# Nanobody substitutions against a Streptomyces NucA/NucB domain protein

The target is a NucA/NucB deoxyribonuclease domain-containing protein from Streptomyces.

Target sequence, possibly a single domain: MFVVDGSRTPKIAINDKSAIDAGHPFLLTAMRNSKDGYLNRELAGCGKSVWNGPQSCDEYPFASTFEGGIGAQTMGVPVAEQRTQFRDLGKFMSTNRMKRGDQFLVAVTNVRREHGIYIAG

Starting nanobody, numbered sequentially along the chain: EVQLVESGGGLVQPGRSLTLSCAASGFTISDYNVGWYRQAPGKQRELVAAIGDTRIRYADSVKGRFTISRDNAKNSIYLQMNSLRPEDTALYYCAARDVEVPNSPVYWGQGTQVTVSS

All structures and binding effects here are computed predictions, not laboratory measurements.

## 1. Positions 34, 35 and 57

The first candidate changes valine 34 to leucine, glycine 35 to asparagine and arginine 57 to tyrosine. The two CDR1 residues only graze target Ile70. Arg57, in CDR2, rests against target Leu39 and Phe66 and hydrogen-bonds to Asn40 and the Phe66 backbone.

This mutant is predicted to bind far less tightly than the starting design. It has no reliable pose, so the loss of Arg57's hydrogen bonds is only one possible cause.

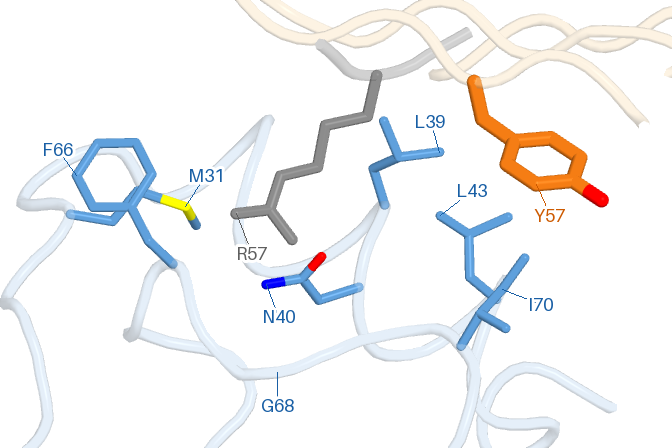
Arginine 57 to tyrosine, with the old side chain gray, the new one orange and target residues, including Asn40 and Phe66, blue. Here and below, any dashes link polar atoms that lie close in one sampled model; the description keeps to bonds found in a majority of the models.

## 2. Positions 34 and 100

Valine 34 to tyrosine comes with glutamate 100 to tryptophan. Val34 brushes target Ile70, while Glu100 in CDR3 forms a salt bridge with target Lys48.

The computed call is far worse, with no dependable binding geometry. Either large ring might be hard to accommodate.

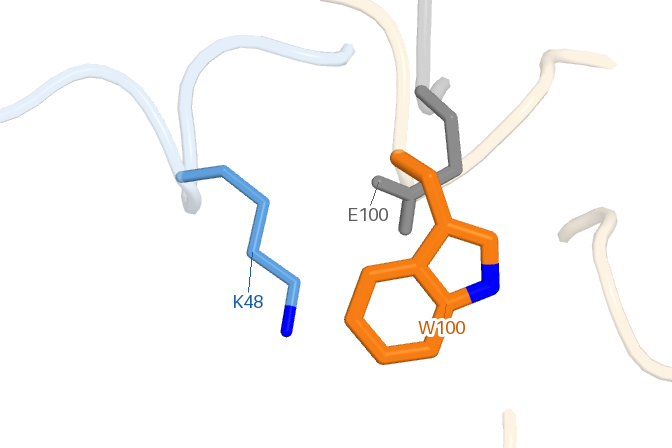
Glutamate 100 to tryptophan beside target Lys48.

## 3. Positions 97 and 99

CDR3 takes arginine 97 to methionine and valine 99 to asparagine. Arg97 lies against target Ala44 and hydrogen-bonds to Thr74 and the backbones of Ile70 and Ala72. Val99 contacts target Gly45 and Lys48.

On this prediction, binding would be much weaker. The pose is unresolved, but methionine cannot donate arginine's hydrogen bonds, which may contribute.

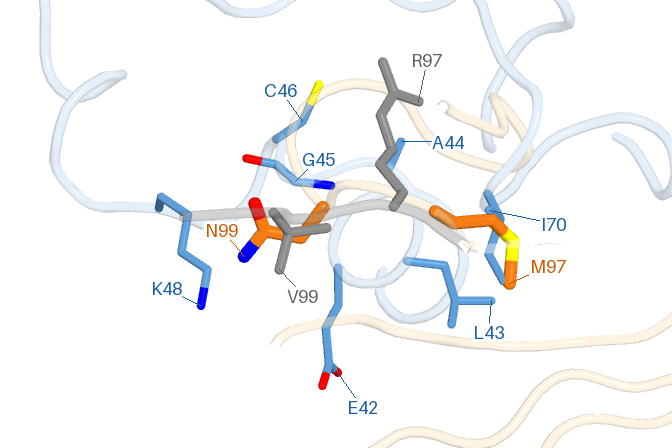
Arginine 97 to methionine and valine 99 to asparagine, overlaid on the earlier pose near target Ala44, Lys48 and Ile70.

## 4. Positions 57 and 95

This candidate pairs arginine 57 to tryptophan with alanine 95 to arginine. Arg57 engages target Leu39, Asn40 and Phe66, whereas Ala95 in CDR3 scarcely reaches target Ile70.

The predicted verdict is destabilizing for binding. No trustworthy pose emerges to distinguish lost bonds at 57 from crowding at 95.

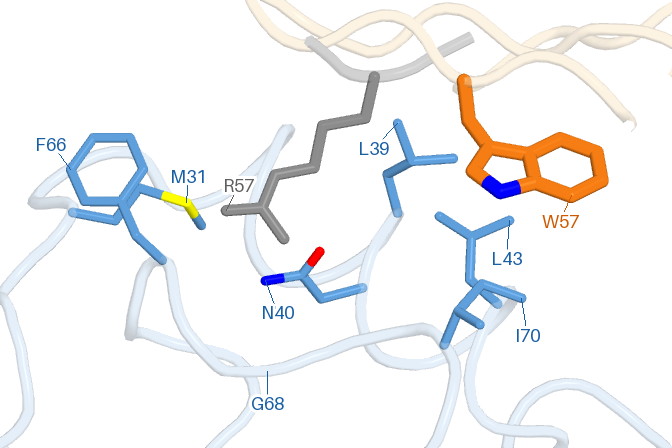
Arginine 57 to tryptophan near target Leu39, Asn40 and Phe66.

## 5. Position 33

The only substitution is asparagine 33 to proline, in CDR1. Asn33 sits against target Leu43 and hydrogen-bonds to the backbones of Glu42 and Leu43.

As a result, predicted affinity drops sharply, and the nanobody cannot be placed with confidence. Proline has no hydrogen-bond donor and restricts the backbone, and either property could be responsible.

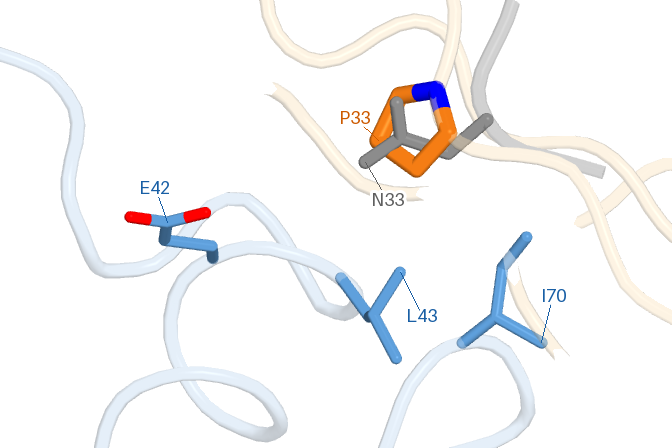
Asparagine 33 to proline beside target Glu42, Leu43 and Ile70.

## 6. Positions 97, 100 and 103

Here the substitutions are arginine 97 to leucine, glutamate 100 to glutamine and asparagine 103 to phenylalanine, all in CDR3. Arg97 bonds to the target backbone, Glu100 pairs with target Lys48, and Asn103 touches target Trp51 and hydrogen-bonds to Thr74.

The mutant is expected to bind far more weakly than the current lead, still the starting design. Its placement is uncertain, though removing several polar contacts together is a plausible cause.

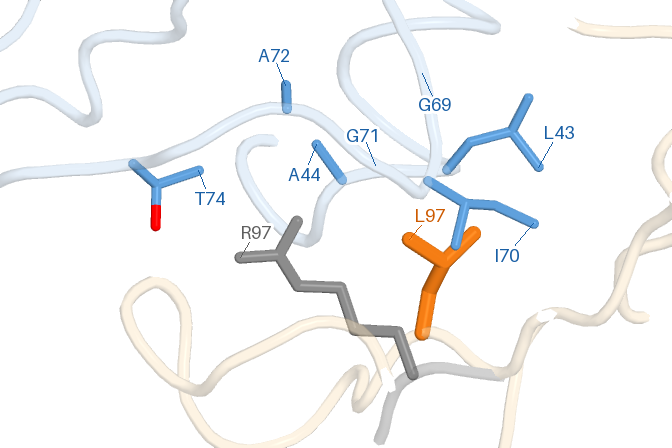
Arginine 97 to leucine, overlaid on the earlier pose near target Ile70, Ala72 and Thr74.

## 7. Positions 97 and 100

Arginine 97 to leucine now accompanies glutamate 100 to serine, replacing the partners of the target's Ile70 loop and Lys48, respectively.

The modelled call is again far worse, without a settled pose. Keeping the nanobody's Asn103 is apparently not enough.

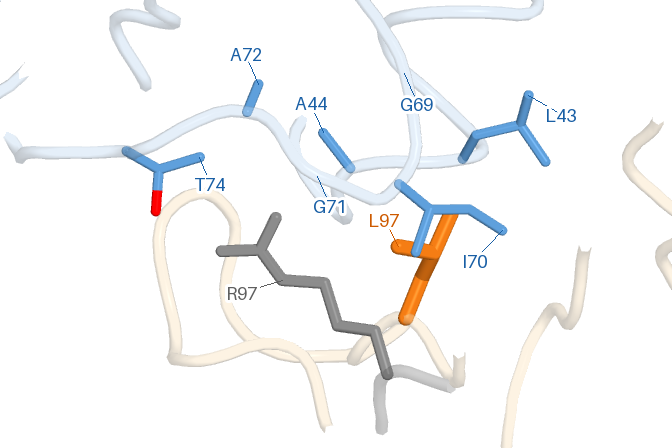
Arginine 97 to leucine, superimposed on the earlier pose beside target Ala44 and Ile70.

## 8. Positions 34, 97 and 100

This candidate combines valine 34 to leucine, arginine 97 to leucine and glutamate 100 to tyrosine. Val34 grazes target Ile70, Arg97 bonds to that residue's backbone, and Glu100 pairs with target Lys48.

Binding would be much weaker on this prediction, which yields no reliable pose. Every candidate lacking Arg97 so far fares badly, suggesting that it matters, although none changes it alone.

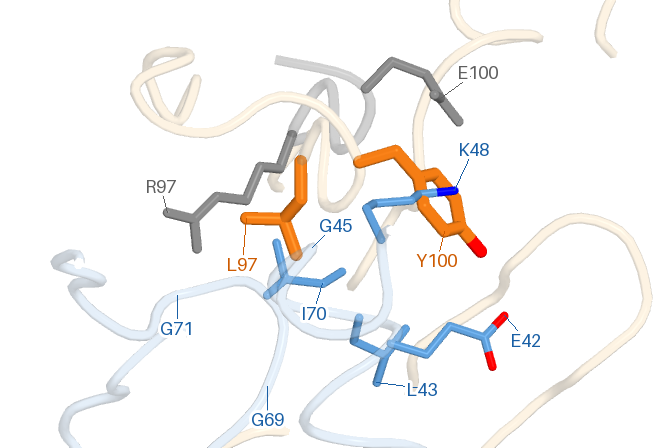
Arginine 97 to leucine and glutamate 100 to tyrosine, overlaid on the earlier pose near target Lys48 and Ile70.

## 9. Positions 31, 99 and 100

The substitutions are aspartate 31 to asparagine, valine 99 to serine and glutamate 100 to glutamine. Asp31 in CDR1 has no persistent target contact. Val99 lies against target Gly45 and Lys48, and Glu100 makes the Lys48 salt bridge.

The predicted verdict is stabilizing, and this becomes the current lead. Asn31 also lacks a lasting contact, Ser99 skims target Lys48, and Gln100 skims target Lys48 and Val50. Elsewhere, nanobody Pro102 gains contact with target Trp51, while framework Gln44 loses its hydrogen bond to the backbone of target Leu27.

The Glu100 salt bridge is thus dispensable here. CDR3 may settle better against the target, but no single substitution can take the credit.

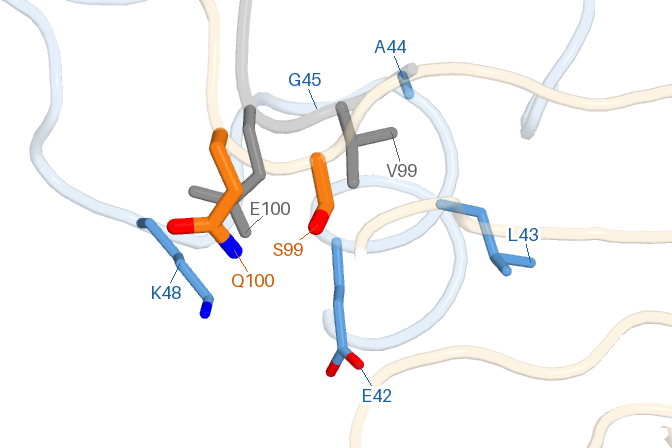
Valine 99 to serine and glutamate 100 to glutamine near target Gly45 and Lys48.

## 10. Positions 51 and 53

CDR2 takes isoleucine 51 to methionine and aspartate 53 to tyrosine. Ile51 hardly meets target Leu43. In the current lead, Asp53 forms a salt bridge with target Lys48 and touches target Glu42, making a backbone hydrogen bond but bringing two negative charges together.

With the pair, predicted affinity increases, and both are carried forward. Met51 remains marginal to the interface, and Tyr53 holds no consistent target contact. Relief of charge repulsion may outweigh the lost bonds, though Met51 could also contribute.

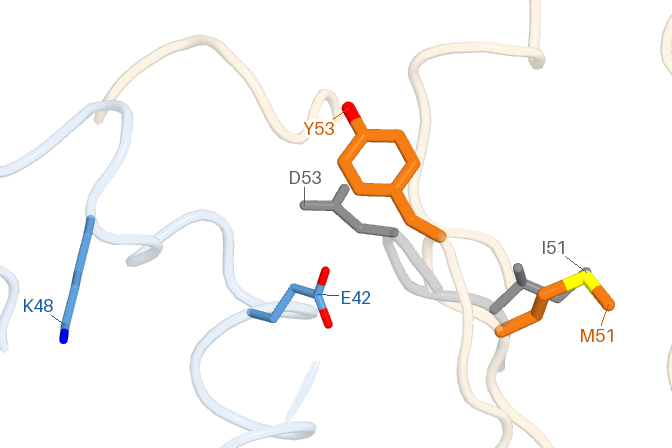
Isoleucine 51 to methionine and aspartate 53 to tyrosine, with target Glu42 and Lys48.

## 11. Positions 33 and 100

Asparagine 33 to arginine comes with glutamine 100 to glutamate. Asn33 bonds to the target backbone at Glu42 and Leu43 and contacts Leu43 and Ile70, while Gln100 just brushes target Val50.

This mutant is predicted to bind less tightly than the current lead. Arg33 keeps only the Leu43 packing, and Glu100 brushes Val50 without regaining its salt bridge. The missing backbone bonds seem the likelier cause.

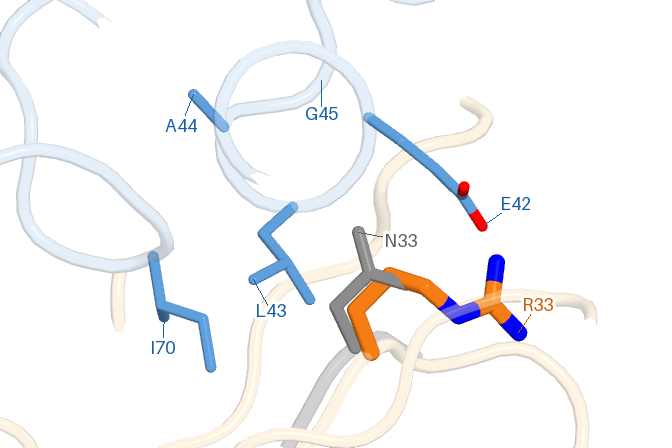
Asparagine 33 to arginine near target Glu42, Leu43 and Ile70.

## 12. Positions 53 and 99

Next come tyrosine 53 to aspartate and serine 99 to threonine. Tyr53 has no regular partner on the target, and Ser99 lightly touches target Val50.

The computed call is worse. Asp53 recovers its contacts with target Glu42 and Lys48, including the like-charge pairing, and Thr99 leans on Lys48. Nanobody Asp60 loses its packing against target Phe66, and nanobody Arg97 loses a backbone bond to target Ala44. This fits an acid being unwelcome at 53, without isolating it.

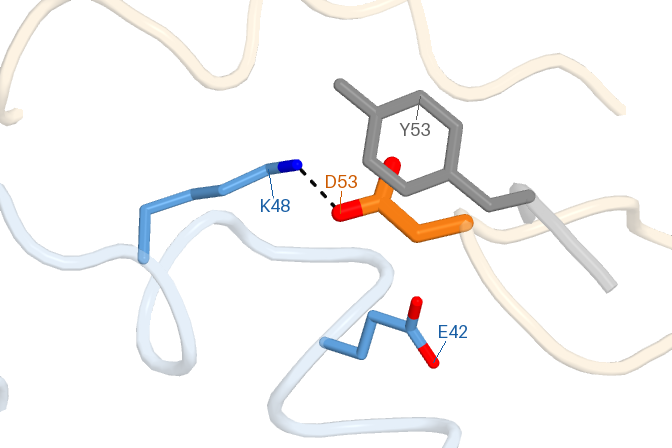
Tyrosine 53 to aspartate beside target Glu42 and Lys48.

## 13. Position 52

Glycine 52 to alanine adds a methyl group in CDR2, where the glycine only skims target Leu43.

On this prediction, binding would be stronger, and the candidate becomes the current lead. Ala52 now nestles against Leu43, probably filling a small gap beside that hydrophobic helix residue.

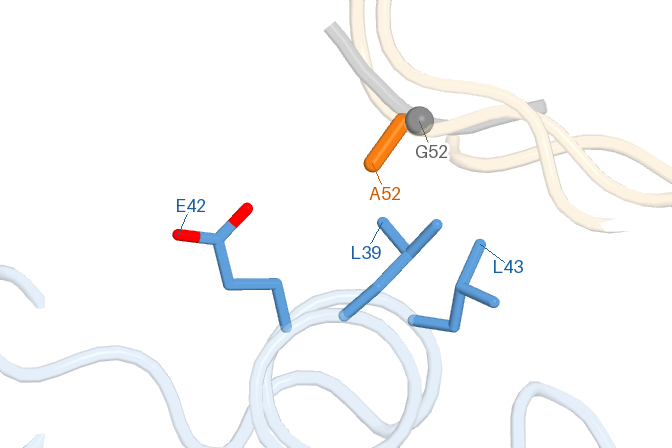
Glycine 52 to alanine near target Leu39, Glu42 and Leu43.

## 14. Position 35

Glycine 35 to glutamate alters a CDR1 residue in glancing contact with target Ile70.

The predicted verdict is strongly destabilizing, with no credible pose. There may be little room for a polar side chain here, which would also fit the asparagine in candidate 1.

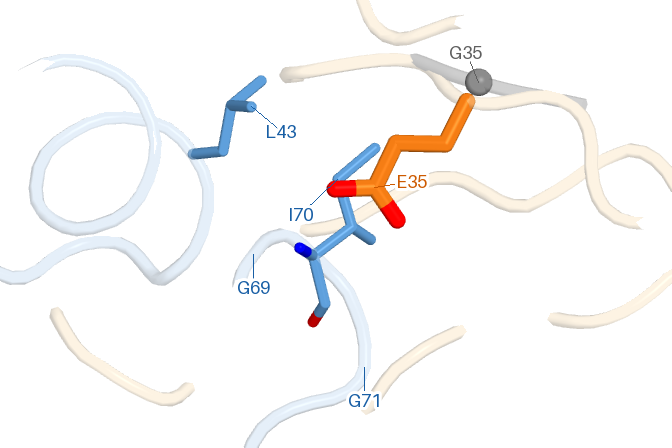
Glycine 35 to glutamate, overlaid on the earlier pose near target Leu43 and Ile70.

## 15. Position 97

Arginine 97 to lysine is tried alone. In the current lead, Arg97 hydrogen-bonds to the target backbone at Ala44, Ile70 and Ala72 and rests against Ala44 and Ile70.

As a result, modelled affinity decreases. Lys97 retains only the packing against Ala44. Positive charge seems insufficient: arginine's branched guanidinium can bridge backbone carbonyls in a way that lysine, methionine and leucine probably cannot.

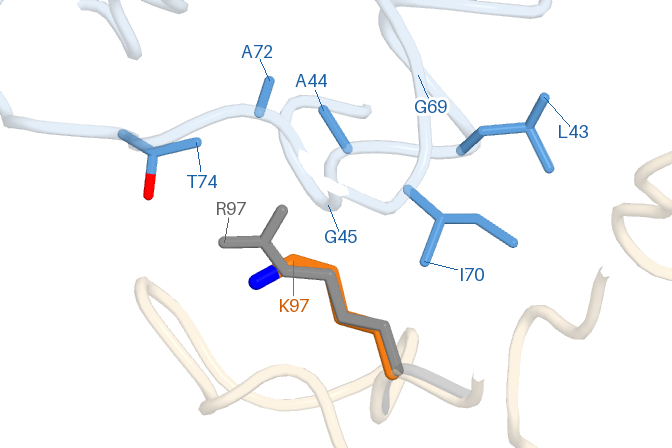
Arginine 97 to lysine among target Ala44, Ile70 and Ala72.

## 16. Positions 33 and 103

Asparagine 33 to isoleucine joins asparagine 103 to arginine. Asn33 bonds to the target backbone at Glu42 and Leu43, and Asn103 bonds to target Thr74 while touching Trp51.

The mutant is expected to bind far less tightly than the current lead. Ile33 contacts target Leu43 and Ile70, and Arg103 contacts target Trp51, but the hydrogen bonds are gone. Nearby packing shifts too, with nanobody Ala52 losing its hold on target Leu43. Packing apparently cannot replace the amides' bonds, though each position's share is unknown.

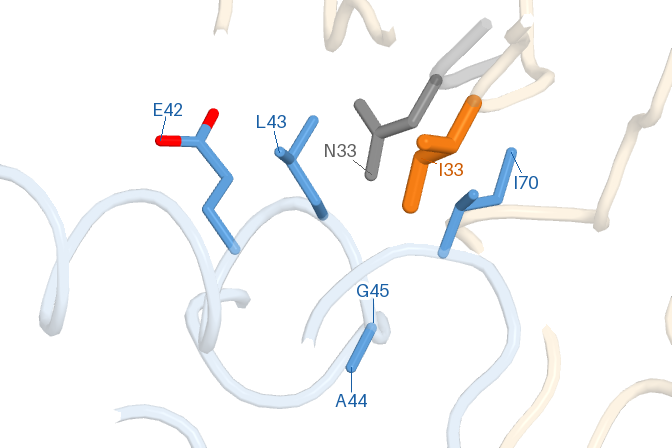
Asparagine 33 to isoleucine near target Glu42, Leu43 and Ile70.

## 17. Position 57

Arginine 57 to tryptophan is now made by itself. Arg57 lies against target Met31, Asp36, Asn40 and Phe66, hydrogen-bonding to Asn40 and the Phe66 backbone.

The predicted call is far worse. Trp57 bonds to target Asp36 and touches Leu39 and Phe66, but the original hydrogen bonds vanish, and nanobody Asp60 loses its packing against target Phe66. A rigid ring probably cannot match arginine's reach and donor geometry, consistent with candidates 1 and 4.

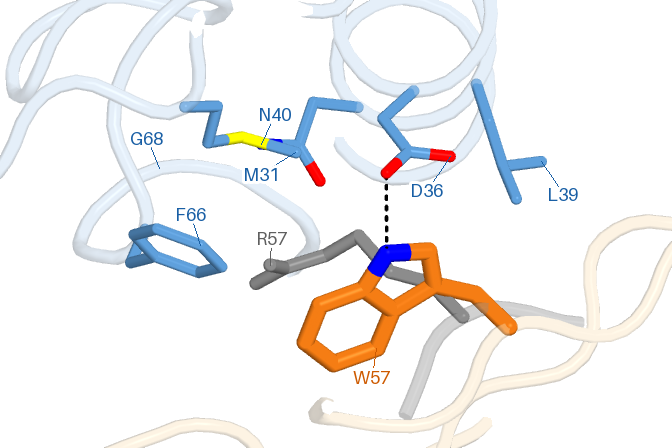
Arginine 57 to tryptophan among target Asp36, Leu39, Asn40 and Phe66.

## The resulting design and what the predictions favor

Candidate 13 is the best overall and is predicted to bind far better than the start. It carries aspartate 31 to asparagine, isoleucine 51 to methionine, glycine 52 to alanine, aspartate 53 to tyrosine, valine 99 to serine and glutamate 100 to glutamine.

Final sequence: EVQLVESGGGLVQPGRSLTLSCAASGFTISNYNVGWYRQAPGKQRELVAAMAYTRIRYADSVKGRFTISRDNAKNSIYLQMNSLRPEDTALYYCAARDSQVPNSPVYWGQGTQVTVSS

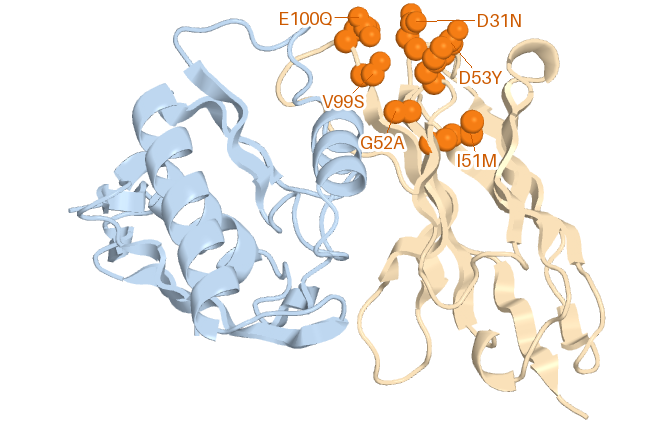
The whole final complex, with the target pale blue, the nanobody pale orange and side chains that differ from the start as orange spheres.

The predictions favor a binder whose side chains hydrogen-bond to the target's exposed backbone: asparagine at 33 and arginine at 57 and 97. Around these, compact nonpolar residues suit the hydrophobic patches, with Ala50 and Ala52 against target Leu43, Val106 against target Ile70, and Pro102 against target Val50 and Trp51. Binder Asn103 bonds to target Thr74, and binder Arg55 and Asp60 form salt bridges with target Glu42 and Arg100, though none of the three is tested alone.

Neutral polar residues are favored at binder positions 99 and 100, as is an uncharged residue at 53, all on evidence from combined substitutions. The predictions argue against an acid at 53 beside target Glu42, a larger polar residue in place of Gly35, and trading the hydrogen bonds at 33, 57 or 97 for bulk or charge alone.